# Tuning an antibody Fv against a DUF3297 protein from Variovorax

The target was a DUF3297 domain-containing protein from Variovorax, possibly represented here by a single domain. The binding site consisted mostly of loops, with small contributions from helix and strand, and mixed hydrophobic side chains with charges of both signs.

Target sequence: MTEANPIPPLPDHLSIDPRSPHYLAGVFEHDIGIRFNDKERGDVEEYCISEGWIKVPAGKTLDRKGKPLLIKLKGKVEAFYR

Starting Fv: VH: EVQLVESGGGLVQPGGSLRLSCAASEFTSSFYYMSWVRQAPGKGLEWVSVIYTGDLTAYADSVKGRFTISRDNSKNTLYLQMNSLRAEDTGVYYCARQQGTLLLYWGQGTLVTVSS VL: DIQMTQSPSSLSASVGDRVTITCQASQDIEKYLNWYQQKPGKAPKLLIFDTSKLRTGVPSRFSASGSGTDFTFTISSLQPEDIATYYCHQHDSYPQTFGQGTRLEIK

The predicted pose of the binder on its target:
């Protein structure tokens, strides 16, 4: 019997950026939903539930590695697997 | 389940244009991008373009200025507008759903042939 | 851009053989390397992500290791259904790049 990686619990703080200390690659094997102030958002790139914020693209600017520059929005955050 | 179906490939002359579409079953998840990856006949994979969670896009140098990635969330459809096509653009074009940096879901591909 | 170099470009092996493919990055990509399998006429499939983590449902005969610039992909006991081309893929920075591929055949 072969076991694949177990589905990790969604962390309190998660970033899409693999260089972030809050990157956890195993969760991205699965579909993740984010609600911000009780509405789903499709543009979230980082969240922290306990501190109550999300980071989303700040406009059309990319950094030197080709990644979006982000802004933080404060509010109620829920994260879940679909 | 996420499903991706490409369309719009075909035969086109050099200098011509073509618009590829990718129908996706779902655009509601966060932490994903949509990408195009191509493969010339008998050759390896080449990343072409990505559209991030917002309107932001990035392109391989080989296609920058000629190709435009876009999407229509109301239609769950990703597009690749290809202008000023060259023979070296010939290949199978895959759309892919990128979760984090992982290209997890791929379509079947659509063939673009640039030839006189 | 980060160039990814795979070795060998093709290889033939018998069922039950141990198969090893290597991938070298032109600069340090830490652990941000994936392995894809592409069977003839099909789209690529992700097998291994972030150097060594096996995707759910992938057989345990597949494994990989490495870090920095040098990475290795192994099939411990080759099966007939493993005929495919294998690609390494760096996701450290954009543009993301693939190795040239390794075509694996059965003797």
């Amino acid at each position: 019997m072969t076991e694949a990686n177990p589905i990790p619990p969604l962390p309190d703080h998660l970033s899409i950026d693999p260089r972030s200390p809050h990157y956890l690659a195993g969760v991205f094997e699965h579909d993740i939903g984010i609600r911000f102030n009780d509405k789903e958002r499709g543009d979230v790139e980082e969240y922290c539930i306990s501190e109550g914020w999300i980071k989303v693209p700040a406009g059309k600017t990319l950094d030197r590695k080709g990644k979006p520059l982000l802004i933080k929005l404060k509010g109620k955050v829920e994260a879940f697997y679909r | 389940e996420v499903q991706l179906v490409e369309s719009g490939g075909g035969l086109v002359q050099p200098g011509g244009s073509l618009r590829l579409s990718c129908a996706a079953s779902e655009f509601t998840s966060s932490f994903y991008y949509m990408s195009w990856v191509r493969q010339a006949p008998g050759k390896g994979l080449e990343w072409v373009s990505v559209i991030y969670t917002g309107d932001l896009t990035a392109y391989a140098d080989s296609v920058k200025g000629r190709f435009t990635i876009s999407r229509d969330n109301s239609k769950n459809t990703l597009y690749l507008q290809m202008n000023s096509l060259r023979a070296e653009d010939t290949g199978v074009y895959y759309c892919a759903r990128q979760q984090g940096t992982l290209l997890l879901y791929w379509g079947q591909g659509t063939l673009v042939t640039v030839s006189s | 851009d980060i160039q990814m170099t795979q070795s060998p470009s093709s290889l033939s092996a018998s069922v039950g053989d141990r198969v090893t493919i290597t991938c070298q990055a032109s600069q340090d990509i830490e652990k941000y390397l994936n392995w894809y399998q592409q069977k003839p006429g099909k789209a690529p499939k992700l097998l291994i992500f972030d150097t060594s983590k096996l995707r759910t449902g992938v057989p345990s005969r597949f494994s990989a290791s490495g870090s920095g610039t040098d990475f290795t992909f192994t099939i411990s006991s080759l099966q007939p259904e493993d005929i495919a081309t294998y690609y390494c893929h760096q996701h450290d920075s954009y543009p993301q790049t693939f190795g040239q591929g390794t075509r694996l055949e059965i003797k």

Binder residues are labelled heavy or light and numbered sequentially along each chain. However plausible they look, all structures and binding effects below were computed, not measured. The starting Fv served as the first lead.

## 1. Light p.Asp50Glu

Light p.Asp50Glu is worth a look, because it was predicted to leave binding about where it was. In CDR-L2, the aspartate grazed target Tyr23 and Ala25, and the glutamate grazed only Ala25. The longer acid found no charged partner, and the starting Fv remained the current lead.

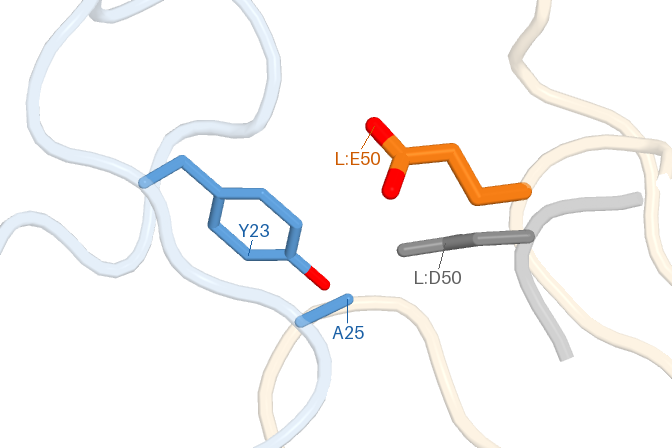
Light p.Asp50Glu beside target Tyr23 and Ala25, with the old side chain gray, the new one orange and target residues blue. Each close-up shows one of several predicted models, with close polar atoms joined by dashes; the text follows the consensus of the predictions, so the two can differ.

## 2. Heavy p.Ser29Pro

With heavy p.Ser29Pro applied, binding was presumably maintained. This CDR-H1 serine brushed target Asp31, Ile32 and Gly42, while proline brushed only Gly42. The loop apparently tolerated a more constrained backbone without profiting from it, and serine stayed.

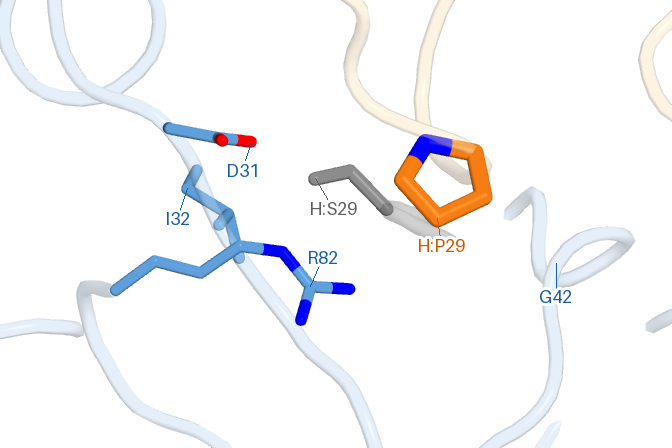
Heavy p.Ser29Pro with target Asp31, Ile32, Gly42 and Arg82.

## 3. Heavy p.Gly54Ile

Here heavy p.Gly54Ile kept predicted binding steady. The CDR-H2 glycine had no consistent contact, and isoleucine only just reached target Asp43. A carboxylate offers a hydrocarbon side chain little, and the mutation was not kept.

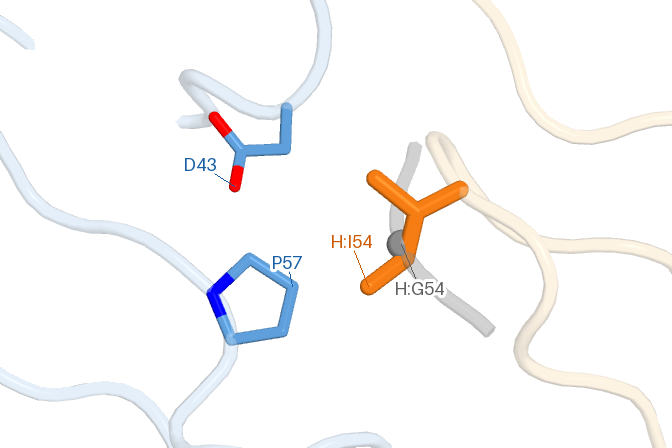
Heavy p.Gly54Ile with target Asp43 and Pro57.

## 4. Heavy p.Thr101Leu

Following heavy p.Thr101Leu, the modelled complex showed essentially unchanged binding. Threonine and leucine both rested against target Pro18 from CDR-H3. Either side chain could evidently cover the proline ring in this setting, and the current lead kept threonine.

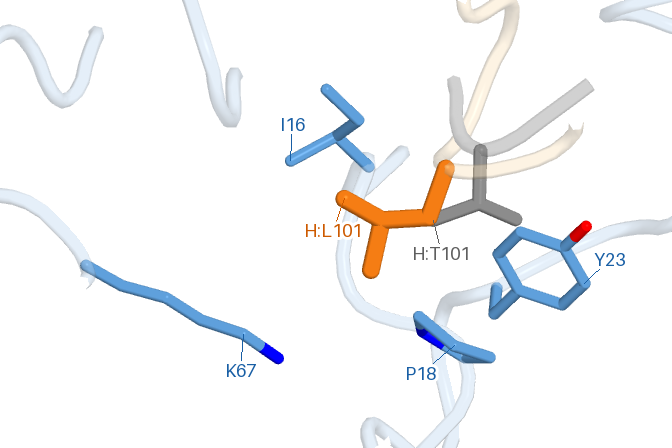
Heavy p.Thr101Leu with target Ile16, Pro18, Tyr23 and Lys67.

## 5. Heavy p.Asp55Ser

Heavy p.Asp55Ser merits a look, because it scarcely moved predicted binding. The CDR-H2 aspartate formed a salt bridge with target Lys60, whereas serine made no lasting contact. Ion pairs often repay little more than the cost of shedding water, which may have applied here. Aspartate stayed.

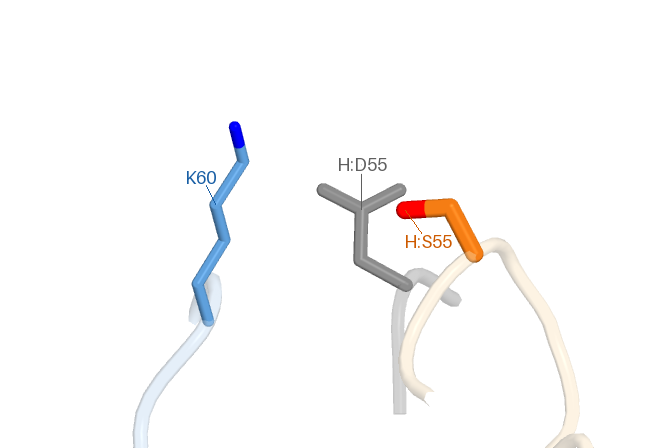
Heavy p.Asp55Ser with target Lys60.

## 6. Heavy p.Leu102Phe

With heavy p.Leu102Phe in place, binding was expected to hold level. The CDR-H3 leucine had no steady partner, but phenylalanine lay against target Pro18 and Arg19. Light Tyr32 also gained a hydrogen bond to that arginine, while heavy Tyr33 lost its packing against target Ile16. The additions brought no net benefit, and leucine stayed.

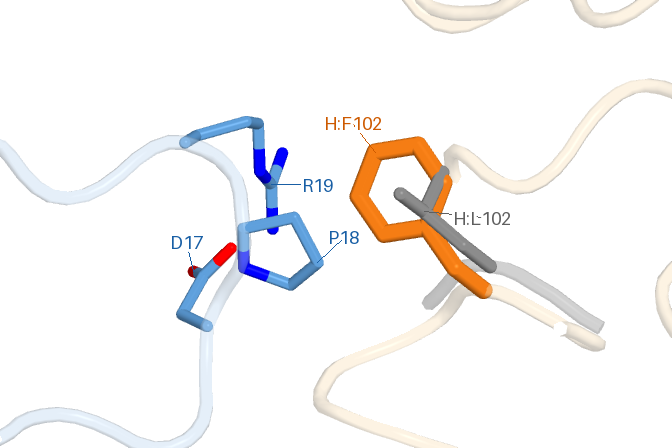
Heavy p.Leu102Phe with target Asp17, Pro18 and Arg19, the old binder overlaid on the new pose.

## 7. Light p.Thr56Leu

Here light p.Thr56Leu left computed binding much the same. This CDR-L2 threonine hydrogen-bonded to target Glu29 through both backbone and side chain. Leucine gave up those bonds and leaned on target Asn5 instead. The exchange seemed roughly even and was not carried forward.

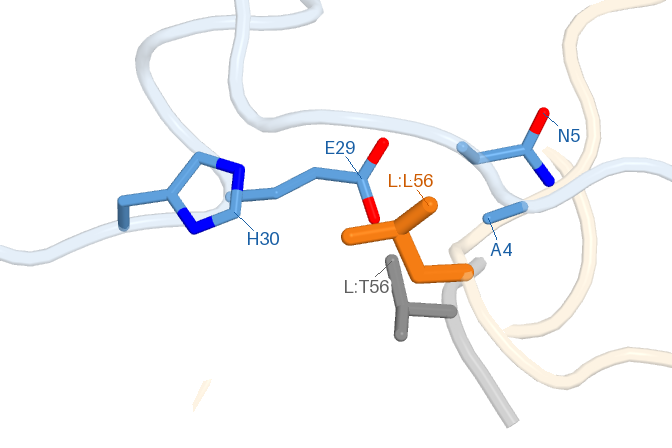
Light p.Thr56Leu with target Ala4, Asn5, Glu29 and His30.

## 8. Heavy p.Arg97Phe

Following heavy p.Arg97Phe, the complex showed no clear change in predicted binding. The arginine at the base of CDR-H3 paired with target Asp31; phenylalanine found no stable contact, although heavy Gln99 gained packing against target Phe28. This salt bridge also looked dispensable, but with nothing gained overall, arginine stayed.

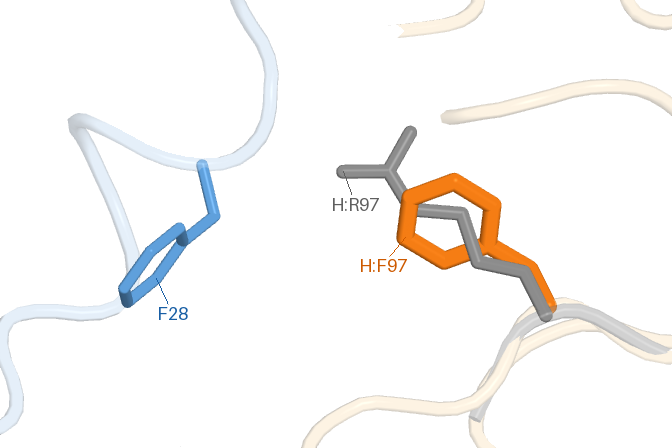
Heavy p.Arg97Phe with target Phe28, the old binder overlaid on the new pose.

## 9. Heavy p.Leu56Ala

Heavy p.Leu56Ala is worth a look, because it improved predicted binding. The CDR-H2 leucine packed against target Lys60, Leu62 and Pro68, and alanine kept only Lys60. Heavy Gln99 picked up target Phe28, but it had also done so in designs with no benefit. The contacts therefore did not explain the gain, though a smaller side chain may have eased crowding against the target loop. This design became the current lead.

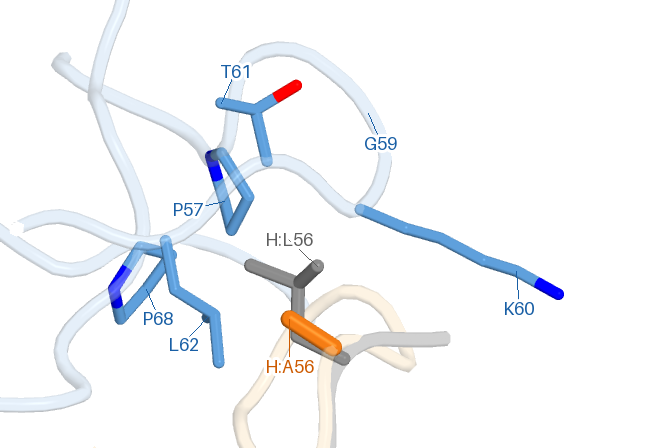
Heavy p.Leu56Ala with target Pro57, Gly59, Lys60, Thr61, Leu62 and Pro68.

## 10. Heavy p.Gly100Ser

With heavy p.Gly100Ser applied, binding was presumably enhanced. The CDR-H3 glycine only skimmed target Ile16. Serine hydrogen-bonded to the backbone of that residue and packed against target Phe28, a contact heavy Gln99 gave up. Elsewhere, the backbone of heavy Thr28 gained a hydrogen bond to target Arg82. A small hydroxyl able to reach the target's main chain plausibly anchored the loop, and serine joined heavy Ala56 in the current lead.

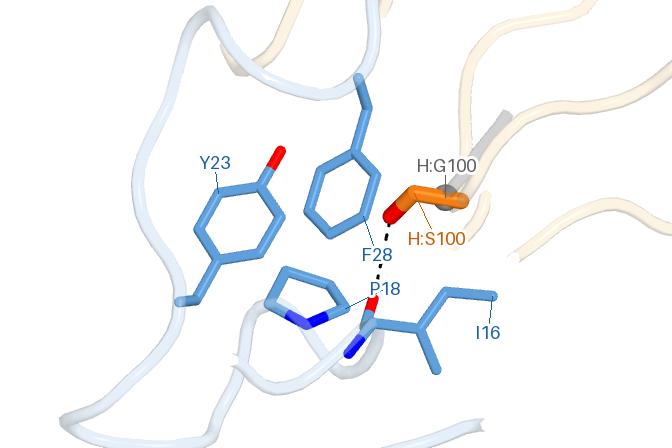
Heavy p.Gly100Ser with target Ile16, Pro18, Tyr23 and Phe28.

## 11. Heavy p.Tyr32Phe

Here heavy p.Tyr32Phe lowered predicted binding. The CDR-H1 tyrosine had no steady contact, while phenylalanine packed against target Phe28 in a shifted pose. Heavy Thr28 and Ser29 lost their hydrogen bonds to target Arg82, and heavy Ser30 lost its backbone bond to target Ile32. New polar contacts with target Arg19 and Tyr23 apparently did not make up for the rearrangement, and tyrosine was retained.

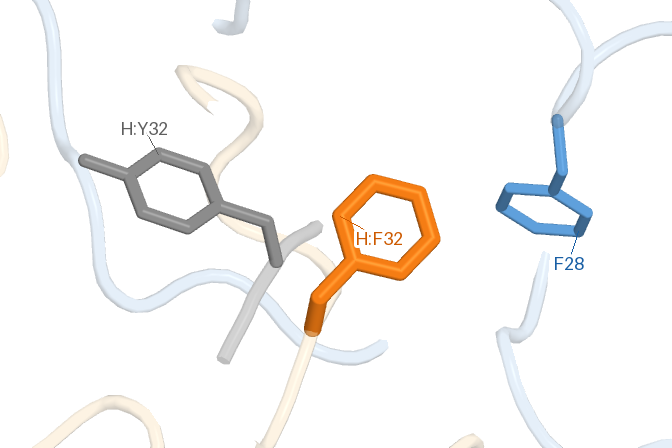
Heavy p.Tyr32Phe with target Phe28.

## 12. Heavy p.Tyr33Phe

Following heavy p.Tyr33Phe, the modelled complex showed impaired binding. Both rings packed against target Ile16 and Glu45 from CDR-H1, but only tyrosine could hydrogen-bond to the glutamate. Some neighboring packing also fell away. The likely cost was covering a carboxylate without offering it a donor, and the current lead stood.

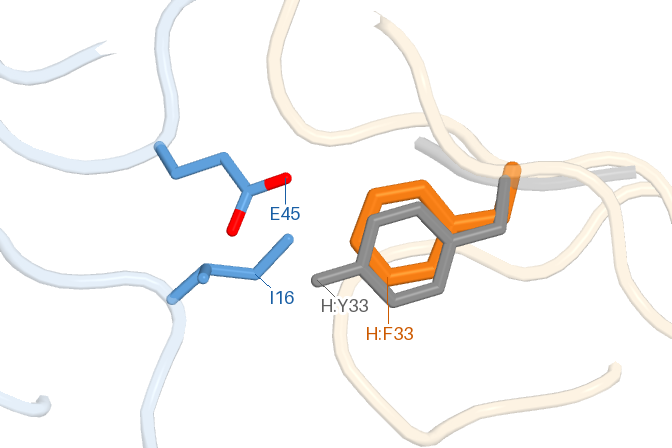
Heavy p.Tyr33Phe with target Ile16 and Glu45.

## 13. Heavy p.Thr101Leu

Heavy p.Thr101Leu merits a second look, because on the current lead it impaired predicted binding. Threonine sat against target Pro18, whereas leucine now met target Lys67. The pose shifted, and the CDR-H1 hydrogen bonds to target Arg82 and Ile32 were lost. The same mutation had been neutral before heavy Ala56 and Ser100 arrived, so the adjacent serine may have left the loop less able to accommodate leucine. Threonine stayed.

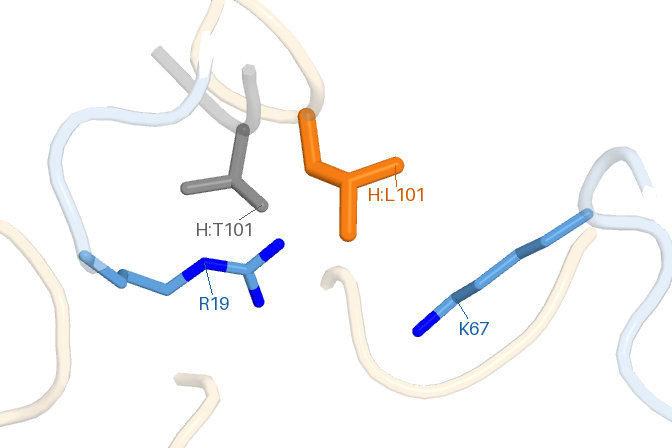
Heavy p.Thr101Leu with target Arg19 and Lys67, the old binder overlaid on the new pose.

## 14. Heavy p.Tyr33Glu

With heavy p.Tyr33Glu applied, binding was predicted to fall sharply. The tyrosine's packing against target Ile16 and its hydrogen bond to target Glu45 gave way to a carboxylate close to that same glutamate. The pose shifted, and CDR-H1 traded its bonds to target Arg82 and Ile32 for others to Asp31 and Gly42. Losing the ring and adding charge repulsion probably explained why this fared worse than phenylalanine. It was discarded.

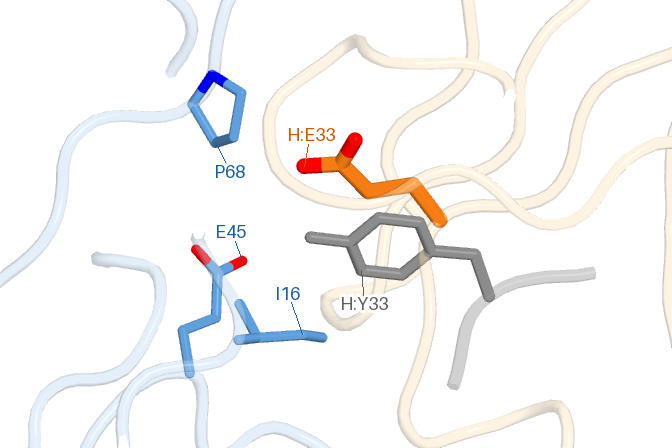
Heavy p.Tyr33Glu with target Ile16, Glu45 and Pro68.

## 15. Heavy p.Phe31Leu

Here heavy p.Phe31Leu reduced computed binding. The CDR-H1 phenylalanine nestled in a largely hydrophobic patch that included target Leu14, Ile16, Phe28, Ile32, Ile34, Val44 and Tyr47. In a shifted pose, leucine merely grazed target Gly42 and Arg82, and the loop lost its hydrogen bonds to target Arg82 and Ile32. Heavy Tyr32 gained a hydrogen bond to target Asp31, and light Glu30 a salt bridge to target Arg19. Leucine seemed to leave the patch without finding a good seat of its own, and was not kept.

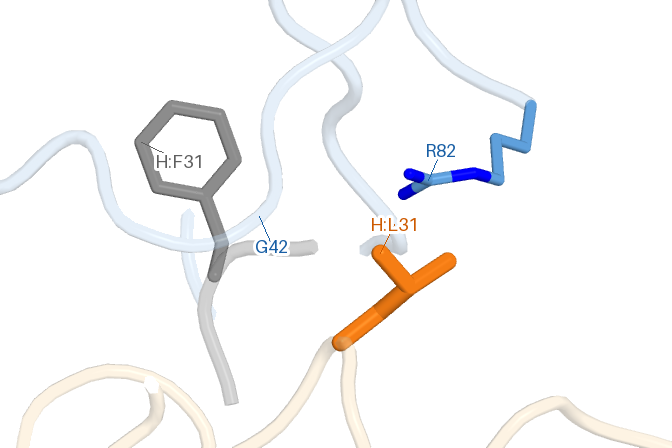
Heavy p.Phe31Leu with target Gly42 and Arg82, the old binder overlaid on the new pose.

## 16. Heavy p.Phe31Met

Following heavy p.Phe31Met, the complex showed improved predicted binding. Methionine also left the phenylalanine's hydrophobic patch, but it packed against target Glu40 and Gly42. The main changes elsewhere matched those seen with leucine, so neither the new polar contacts nor the lost CDR-H1 bonds could account for the opposite outcomes. The flexible, unbranched side chain may have fitted this surface better, though the contacts did not really explain why it beat phenylalanine. This design became the current lead.

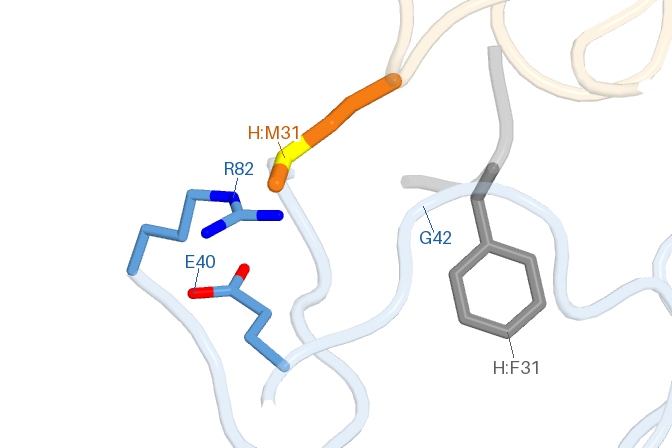
Heavy p.Phe31Met with target Glu40, Gly42 and Arg82, the old binder overlaid on the new pose.

## 17. Light p.Ser93Ala

Light p.Ser93Ala is worth a look, because predicted binding hardly moved. The CDR-L3 serine made glancing contact with target Lys65, and alanine had no regular partner. The hydroxyl appeared to contribute little, and the current lead was unchanged.

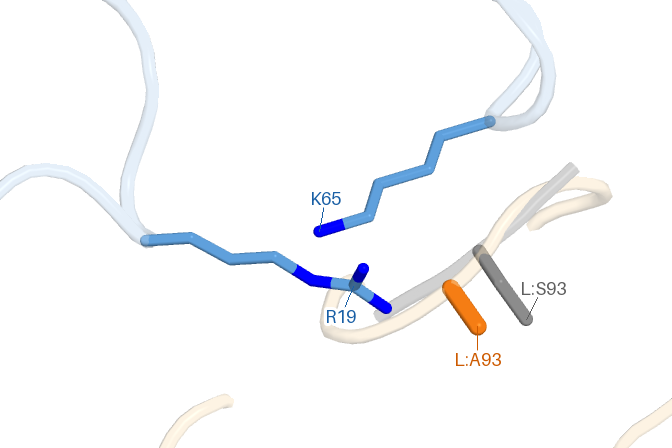
Light p.Ser93Ala with target Arg19 and Lys65.

## 18. Heavy p.Thr28Arg

With heavy p.Thr28Arg applied, binding was presumably maintained. This CDR-H1 threonine no longer had a steady contact. Arginine formed a salt bridge with target Asp31 but also lay against the like-charged target Arg82. The pose shifted, and heavy Tyr32 exchanged target Asp31 for Ile16 and Phe28. Gains and losses may have cancelled, and threonine stayed.

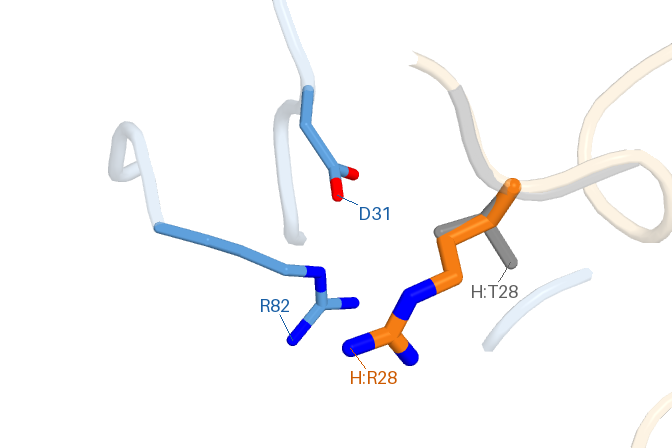
Heavy p.Thr28Arg with target Asp31 and Arg82, the old binder overlaid on the new pose.

## The final design

The best design overall was design 16, carrying heavy p.Phe31Met/p.Leu56Ala/p.Gly100Ser. It was predicted to bind far better than the starting Fv, although its modelled interface was only moderately certain.

Final Fv: VH: EVQLVESGGGLVQPGGSLRLSCAASEFTSSMYYMSWVRQAPGKGLEWVSVIYTGDATAYADSVKGRFTISRDNSKNTLYLQMNSLRAEDTGVYYCARQQSTLLLYWGQGTLVTVSS VL: DIQMTQSPSSLSASVGDRVTITCQASQDIEKYLNWYQQKPGKAPKLLIFDTSKLRTGVPSRFSASGSGTDFTFTISSLQPEDIATYYCHQHDSYPQTFGQGTRLEIK

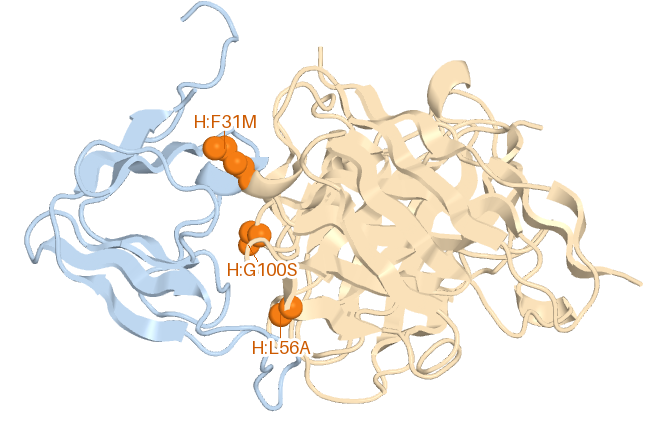
The final complex, with the target pale blue, the binder pale orange and side chains that differ from the start as orange spheres.

## What this target wants from a binder

The predictions favor an interface anchored by the heavy chain. Heavy position 33 wants an aromatic ring with a hydroxyl, covering target Ile16 and bonding to Glu45. Heavy 100 benefits from a small donor such as serine, reaching the backbone of target Ile16 beside Phe28. They also favor a small side chain at heavy 56 near target Lys60, flexible methionine at heavy 31 against target Glu40 and Gly42, tyrosine at heavy 32, and threonine at heavy 101 over target Pro18.

Around these, the final model placed heavy Tyr52 against target Leu62 and Pro68, heavy Gln99 on the backbone of target Phe28 and His30, and light Tyr32 against target Pro18 and Arg19. Light Glu30 and Asp92 paired with that arginine. None of these supporting positions was mutated, so their importance is untested.

Above all, the predictions argue against an acid at heavy 33, facing target Glu45. They also disfavor removing the hydroxyl at heavy 32 or 33, placing leucine at heavy 31, and using leucine at heavy 101 once Ala56 and Ser100 are present. Adding bulk or salt bridges simply to make more contact is a poor guide here, since several such contacts came and went with little predicted effect.